Q: How can an antibody grip a surface that mixes aromatic rings and prolines with charged glutamates and hydroxyls?

A: It needs nonpolar surface against the rings and partners for any polar groups it buries. That is the problem posed by this site on KdpE, an OmpR-family response regulator from Actinomycetes. All structures and outcomes here come from computation, not measurement.

Q: The target is MGDLVIDLARKRVAREGTDVRLTPTEWAFLELLARNAGRLVTREQVLREVWGPGYEHESHYLRVYAAQLRRKLEADPARPRHLLTTSGLGYTLEP

The starting Fv is VH: EVQLVESGGGLVQPGGSLRLSCAASGFTSNDYSMHWVRQAPGKGLEWVASIISLSGSTSYADSVKGRFTISADTSKNTAYLQMNSLRAEDTAVYYCARNDFDPPSGSPNLAVMQYWGQGTLVTVSS VL: DIQMTQSPSSLSASVGDRVTITCRASQSISSKLAWYQQKPGKAPKLLIYSASSLQSGVPSRFSGSRSGTDFTLTISSLQPEDFATYYCQQYYSSWTFGQGTKVEIK

Structure prediction before any mutation:
Amino acid sequence: MGDLVIDLARKRVAREGTDVRLTPTEWAFLELLARNAGRLVTREQVLREVWGPGYEHESHYLRVYAAQLRRKLEADPARPRHLLTTSGLGYTLEP
Amino acid sequence: EVQLVESGGGLVQPGGSLRLSCAASGFTSNDYSMHWVRQAPGKGLEWVASIISLSGSTSYADSVKGRFTISADTSKNTAYLQMNSLRAEDTAVYYCARNDFDPPSGSPNLAVMQYWGQGTLVTVSS
Amino acid sequence: DIQMTQSPSSLSASVGDRVTITCRASQSISSKLAWYQQKPGKAPKLLIYSASSLQSGVPSRFSGSRSGTDFTLTISSLQPEDFATYYCQQYYSSWTFGQGTKVEIK
């Protein structure tokens, strides 16, 4: 089992004790989910909070960045345990 | 070093048209948001229009909707503002502003107007 | 539309003074508020984003804070180069600027 540690104060994330480098946008996405851990964050809210107003129709950004985060943070990106999609609705970060 | 340079300002009569350009240099991404913000003489800042470079999706302030058109040509690193049916109240310095997603410089993507040009003056007068 | 009410409209202060500028949003904007500095004849310069985060290259005497829909820009020790007009901007729903605060150095 991989351990994922998110330090919001230091803006750092570590997987199995090793710091993981994220781009600023990858961090913004993760941070939003982490501040709402265990709760669904809608697609529209992610787009607005991370990319700004007017982005609610830019859904391809969500798919690209979720895949990038899973690749960096999940033990098996094809079977994520932390960064979960609720189809058609949004994303949840599970501790 | 990144830079935004506006051009195309000038004196025009009411009802006339102008096309402003915003040339970007030193940026390494074609995935950005671009904004026009204007400032009438002695007044504050007013957002005018925005475009998402890759999708071409646009937004406009109510005061310019139907008269102004924002566009971007990513192959030329240039954004444009086509201004039609100009009125005296459109007189202002027009700034372009830009935000890039995940630039290689490591600057954070803030979803905010991070980079600004120096502006171009548009005067609408008889 | 979200209105941004900025106060005061202007102020005069001496070098070394603590200066506080307030901006109030007409509704919740989360922390999606930026502060800009504009000197005469120049473009705005981003100082603060996300209510309280300092943009790279901005002196640490500048800080931002949030309490509900009230946002504050503070300059802890005013310097001669801080003579400027300051604008807040919400970017939660569209982009709305406050009307500005002119800071004059005595």

Numbering runs sequentially along each chain. Antibody residues are marked heavy or light, and unmarked ones are the target's. Where do they meet?

A: In CDR-H3, heavy F101 rests on W51 and Y55, and heavy D102 hydrogen-bonds to T23, T25 and Y65. Heavy D31 bonds to Y61, heavy I52 lies against Y55 and E58, and light K32 forms a salt bridge with E49.

Q: Suppose someone swaps in heavy L110T. Is that an upgrade?

A: No, predicted binding is more of a wash. This CDR-H3 leucine has no steady contact, and threonine only grazes V50 and W51. The starting design stays.

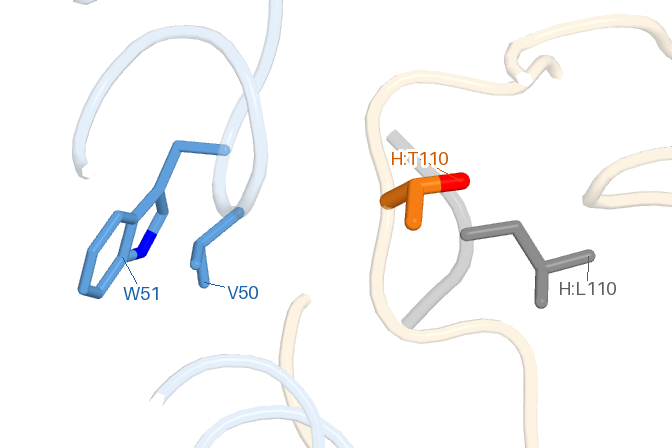
Heavy L110T near V50 and W51, with the old side chain gray, the new one orange and target residues blue. Only one of the repeated predictions is pictured each time, with dashes for its possible hydrogen bonds; the description keeps to bonds found in a majority of the models.

Q: Is the binder worse after heavy D31L/I52F with light Y92M/S93A?

A: Yes, predicted binding is far worse, with no reliable pose. The edits remove the aspartate at Y61, enlarge the side chain against Y55 and E58, and replace the tyrosine lying on R48. No single edit can be blamed.

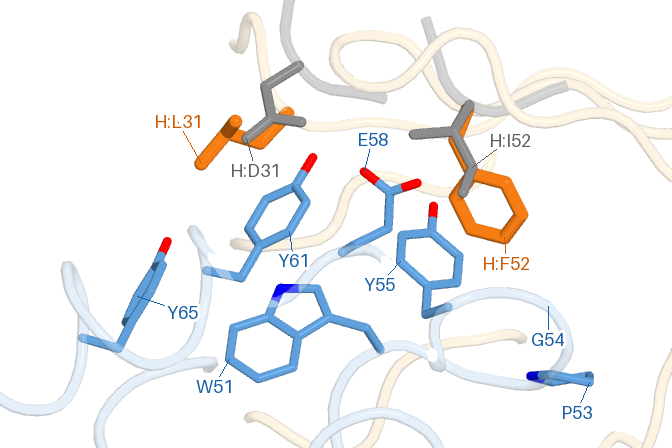
Heavy I52F and D31L overlaid on the earlier pose, near Y55, E58 and Y61.

Q: Does heavy P108N favour binding or disfavour it?

A: The prediction strongly disfavours it, and the placement becomes uncertain. Proline only brushes P24, so its ring may matter more for shaping CDR-H3.

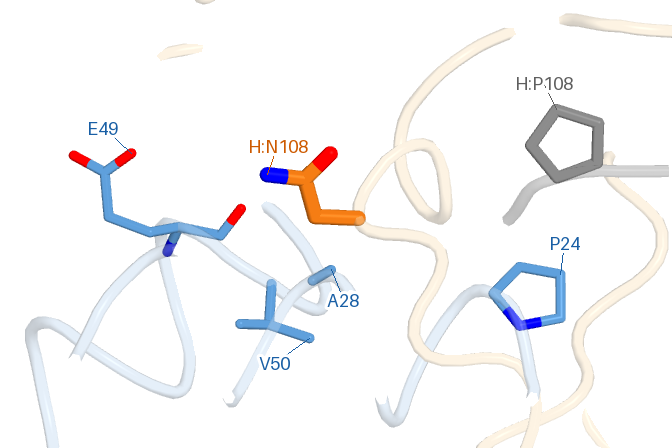
Heavy P108N overlaid on the earlier pose, near P24 and V50.

Q: Does light K32R leave binding unaffected?

A: No, predicted binding drops sharply, with no dependable pose. The CDR-L1 lysine meets both the charge and the backbone of E49. Arginine keeps the charge, but its broader tip may fit poorly.

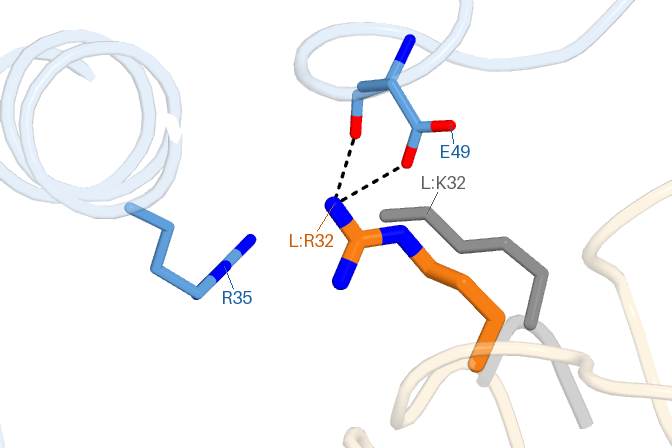
Light K32R with R35 and E49.

Q: Does heavy I52S/S107P with light Y91G/S93T make the binder stickier?

A: No, it is predicted to be less sticky, and its position is unclear. Serine offers less surface to Y55 and E58 than isoleucine, though the other edits, at marginal contacts, could also contribute.

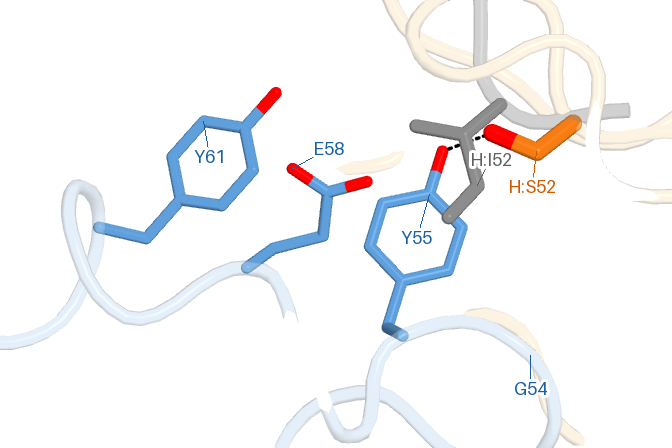
Heavy I52S beside Y55 and E58.

Q: Would light Y91Q alone be an upgrade?

A: No, a predicted downgrade, without a trustworthy pose. This CDR-L3 tyrosine hardly reaches P53, so its contacts don't explain the loss.

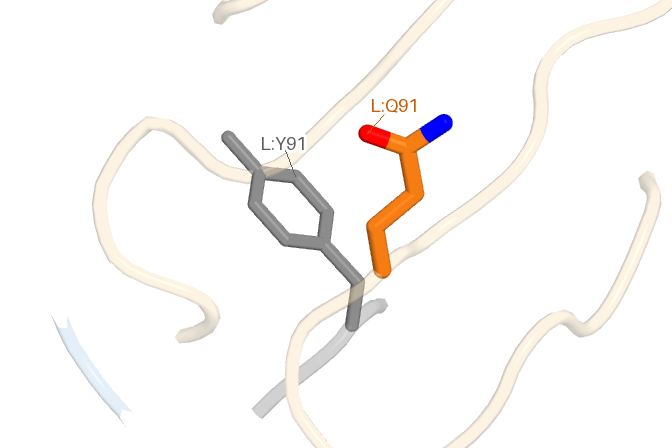
Light Y91Q, with no target residue close enough to draw.

Q: Is the binder worse after heavy L54E/N99T/P104L/L110T?

A: No, it is predicted to bind better and becomes the best design so far. The pose shifts. Heavy L104 packs against Y61 and V64, and its backbone bonds to Y65, where proline had no steady contact. Heavy T110 lies on W51 and Y55 and hydrogen-bonds to Y55. Heavy P103 gains W51, Y61 and Y65, while heavy F101 leaves W51 and Y55. Heavy E54 and T99 make no steady contact. Since heavy L110T alone was neutral, the gain appears to need something from the other edits.

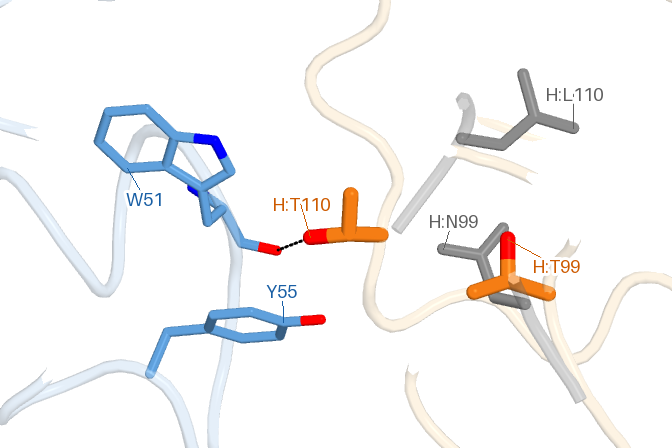
Heavy L110T and N99T near W51 and Y55, with the old binder overlaid on the new pose.

Q: Building on that, does heavy T110P favour binding?

A: It heavily disfavours predicted binding. Proline still touches W51 and Y55, but the hydrogen bonds to Y55 vanish, and heavy L104 leaves Y61 and V64. Lacking both a hydroxyl and a backbone NH, proline probably cannot secure this pose.

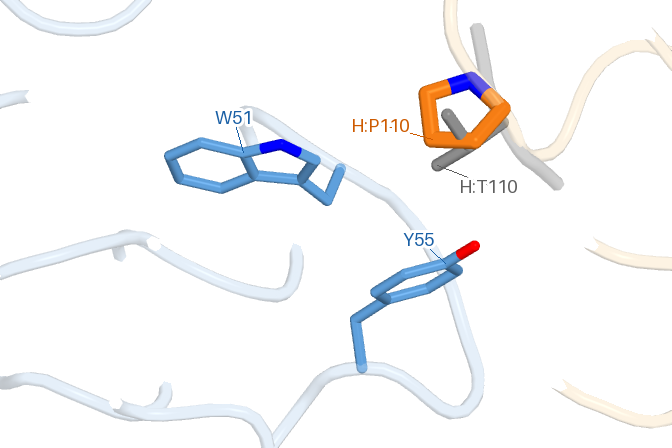
Heavy T110P against W51 and Y55.

Q: Would heavy S55D/S105Y/P108S with light Y92I leave binding unchanged?

A: No, predicted binding falls steeply, and no pose is credible. Aspartate puts a negative charge where serine bonded to E58, heavy P108 had packed against P24, T25 and V50, and isoleucine lacks the hydroxyl of the tyrosine that bonded to E49. Any of these could contribute.

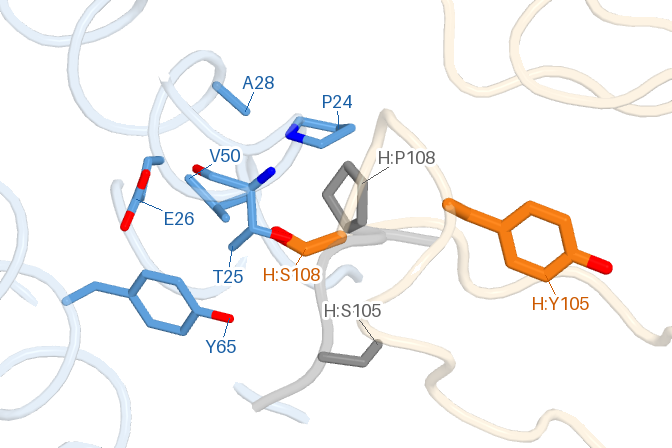
Heavy P108S and S105Y overlaid on the earlier pose, near P24, T25, V50 and Y65.

Q: Is the binder stickier with heavy I52V/L104I/P108L and light Y91I?

A: No, less sticky by prediction. Heavy V52 keeps Y55 but loses G54 and E58, heavy I104 loses Y61 and V64, and heavy L108 only skims P24 and A28. Heavy T110 also releases Y55. These side chains are all nonpolar, so shape seems to matter.

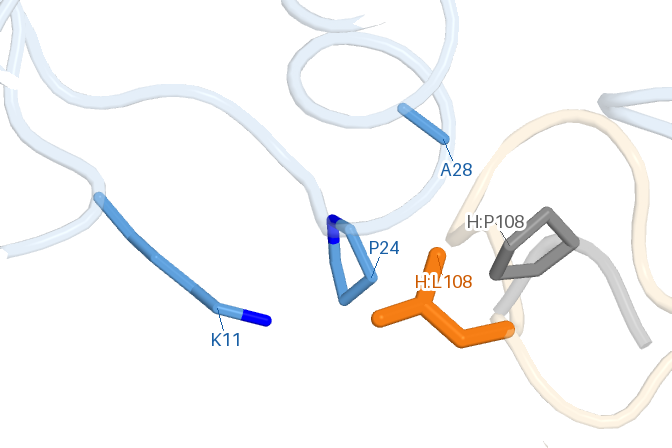
Heavy P108L near P24 and A28, with the old binder overlaid on the new pose.

Q: Suppose heavy A111T goes in. An upgrade?

A: Yes, a predicted upgrade, carried forward as the best design so far. Alanine packed on G52 and P53, whereas threonine only grazes W51, P53 and Y55. The benefit may be indirect: the heavy D31 backbone now bonds to Y55, and heavy S55 packs against E58. Against that, heavy D31 nears the like charge of E58, and heavy L104 loses V64.

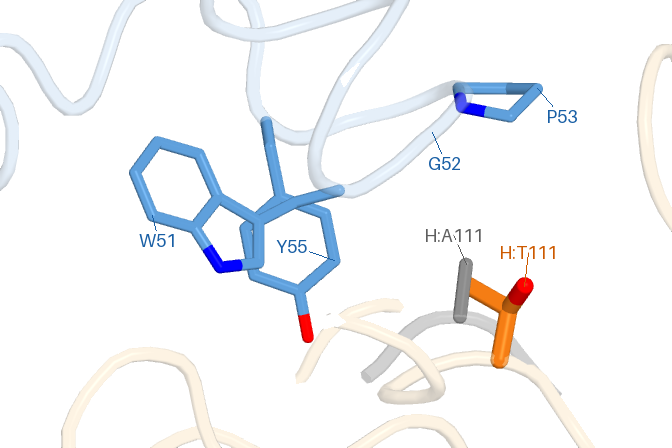
Heavy A111T beside W51, P53 and Y55.

Q: Does heavy P103L/G106L/T110L/T111F make it a worse binder?

A: Yes, much worse in the prediction, with no settled pose. Heavy P103 sat among W51, Y55 and Y61, the heavy G106 backbone bonded to T25, and heavy T110 bonded to the W51 backbone. The added bulk may not fit this closely held loop.

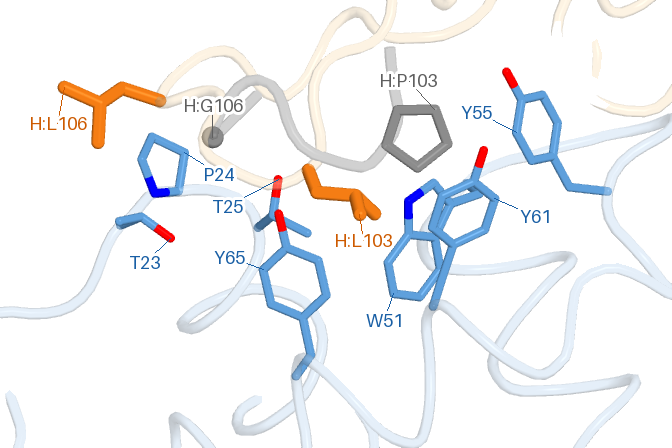
Heavy P103L and G106L near T25, W51, Y55 and Y61.

Q: Does heavy S107L favour binding or disfavour it?

A: It disfavours predicted binding by a wide margin. The backbone bond to T25 survives and light K32 regains E49, but heavy D31, S55 and S57 lose contacts with Y55, E58 and G54, respectively. The larger side chain may nudge the binder out of position.

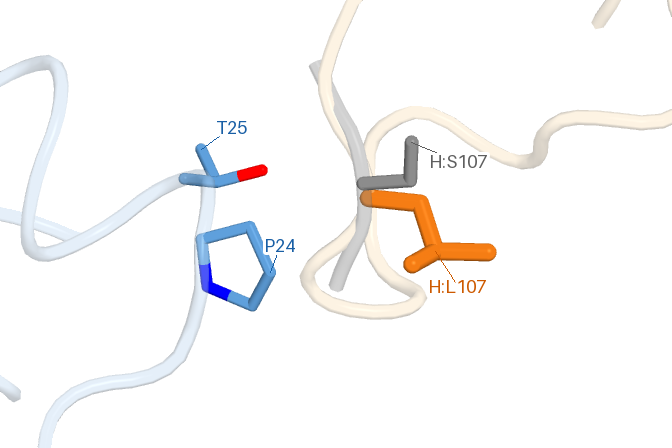
Heavy S107L beside P24 and T25.

Q: Is binding unaffected by the reversal heavy E54L?

A: No, predicted binding drops a long way. This CDR-H2 glutamate scarcely touches E58, and leucine holds no steady contact, so direct contacts don't explain it. Elsewhere, heavy P103 loses W51 and heavy D31 loses Y55, suggesting an effect on the pose.

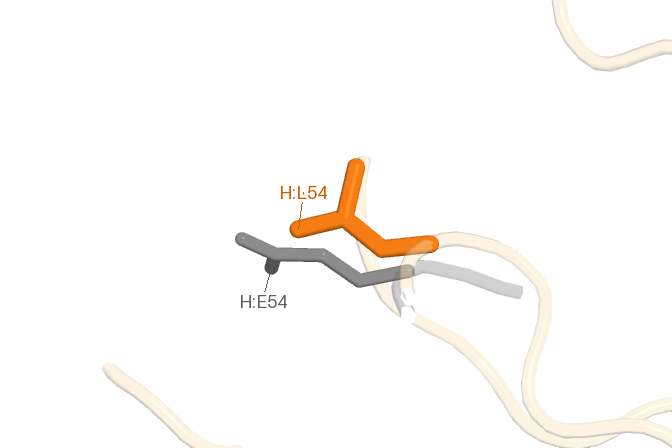
Heavy E54L, with the old binder overlaid on the new pose and no target residue close enough to draw.

Q: Does heavy D31I make it stickier?

A: No, it is predicted to be far less sticky. Isoleucine removes the like charge near E58, but the hydrogen bonds to Y55 and Y61 go too, leaving only a faint touch on Y61. Those CDR-H1 bonds apparently outweigh the repulsion.

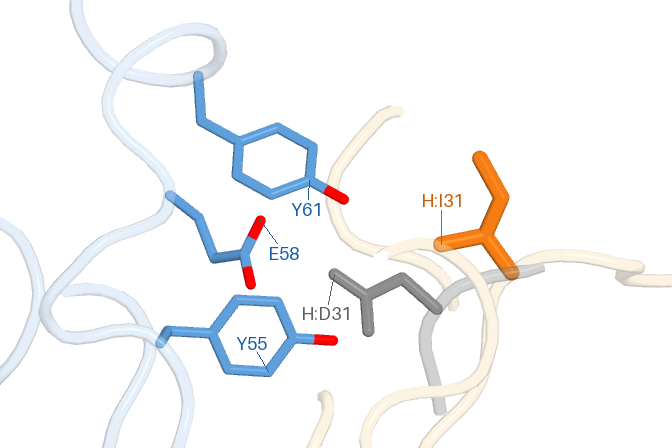
Heavy D31I near Y55, E58 and Y61.

Q: Which design is best overall?

A: The one carrying heavy L54E/N99T/P104L/L110T/A111T with the light chain unchanged. Its predicted binding is far better than the start's, though confidence in its interface is only moderate.

Its sequence is VH: EVQLVESGGGLVQPGGSLRLSCAASGFTSNDYSMHWVRQAPGKGLEWVASIISESGSTSYADSVKGRFTISADTSKNTAYLQMNSLRAEDTAVYYCARTDFDPLSGSPNTTVMQYWGQGTLVTVSS VL: DIQMTQSPSSLSASVGDRVTITCRASQSISSKLAWYQQKPGKAPKLLIYSASSLQSGVPSRFSGSRSGTDFTLTISSLQPEDFATYYCQQYYSSWTFGQGTKVEIK

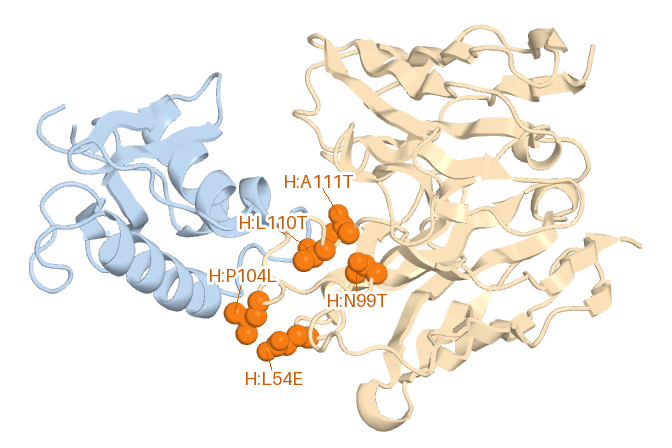
The final complex, with the target pale blue, the binder pale orange and the changed side chains as orange spheres.

Q: What does this target want from a binder?

A: The predictions favour a CDR-H3 fitted to the aromatic patch: heavy P103 against W51, Y55 and Y61, heavy L104 on Y61, and heavy T110 offering packing and a hydroxyl. Small heavy G106 and S107 bring their backbone to T25, while heavy P108 covers P24 and V50.

Around that loop, they favour heavy D31 bonding to Y61, nonpolar heavy I52 on Y55, small polar heavy S55 by E58, and light K32 and Y92 bonding to the V50 backbone and E49, respectively. Heavy E54 and T111 and light Y91 are preferred despite little direct contact.

They argue against proline at heavy 110, bulk at heavy 107, losing proline at heavy 108, arginine at light 32, and nonpolar replacements at heavy 31 or 54.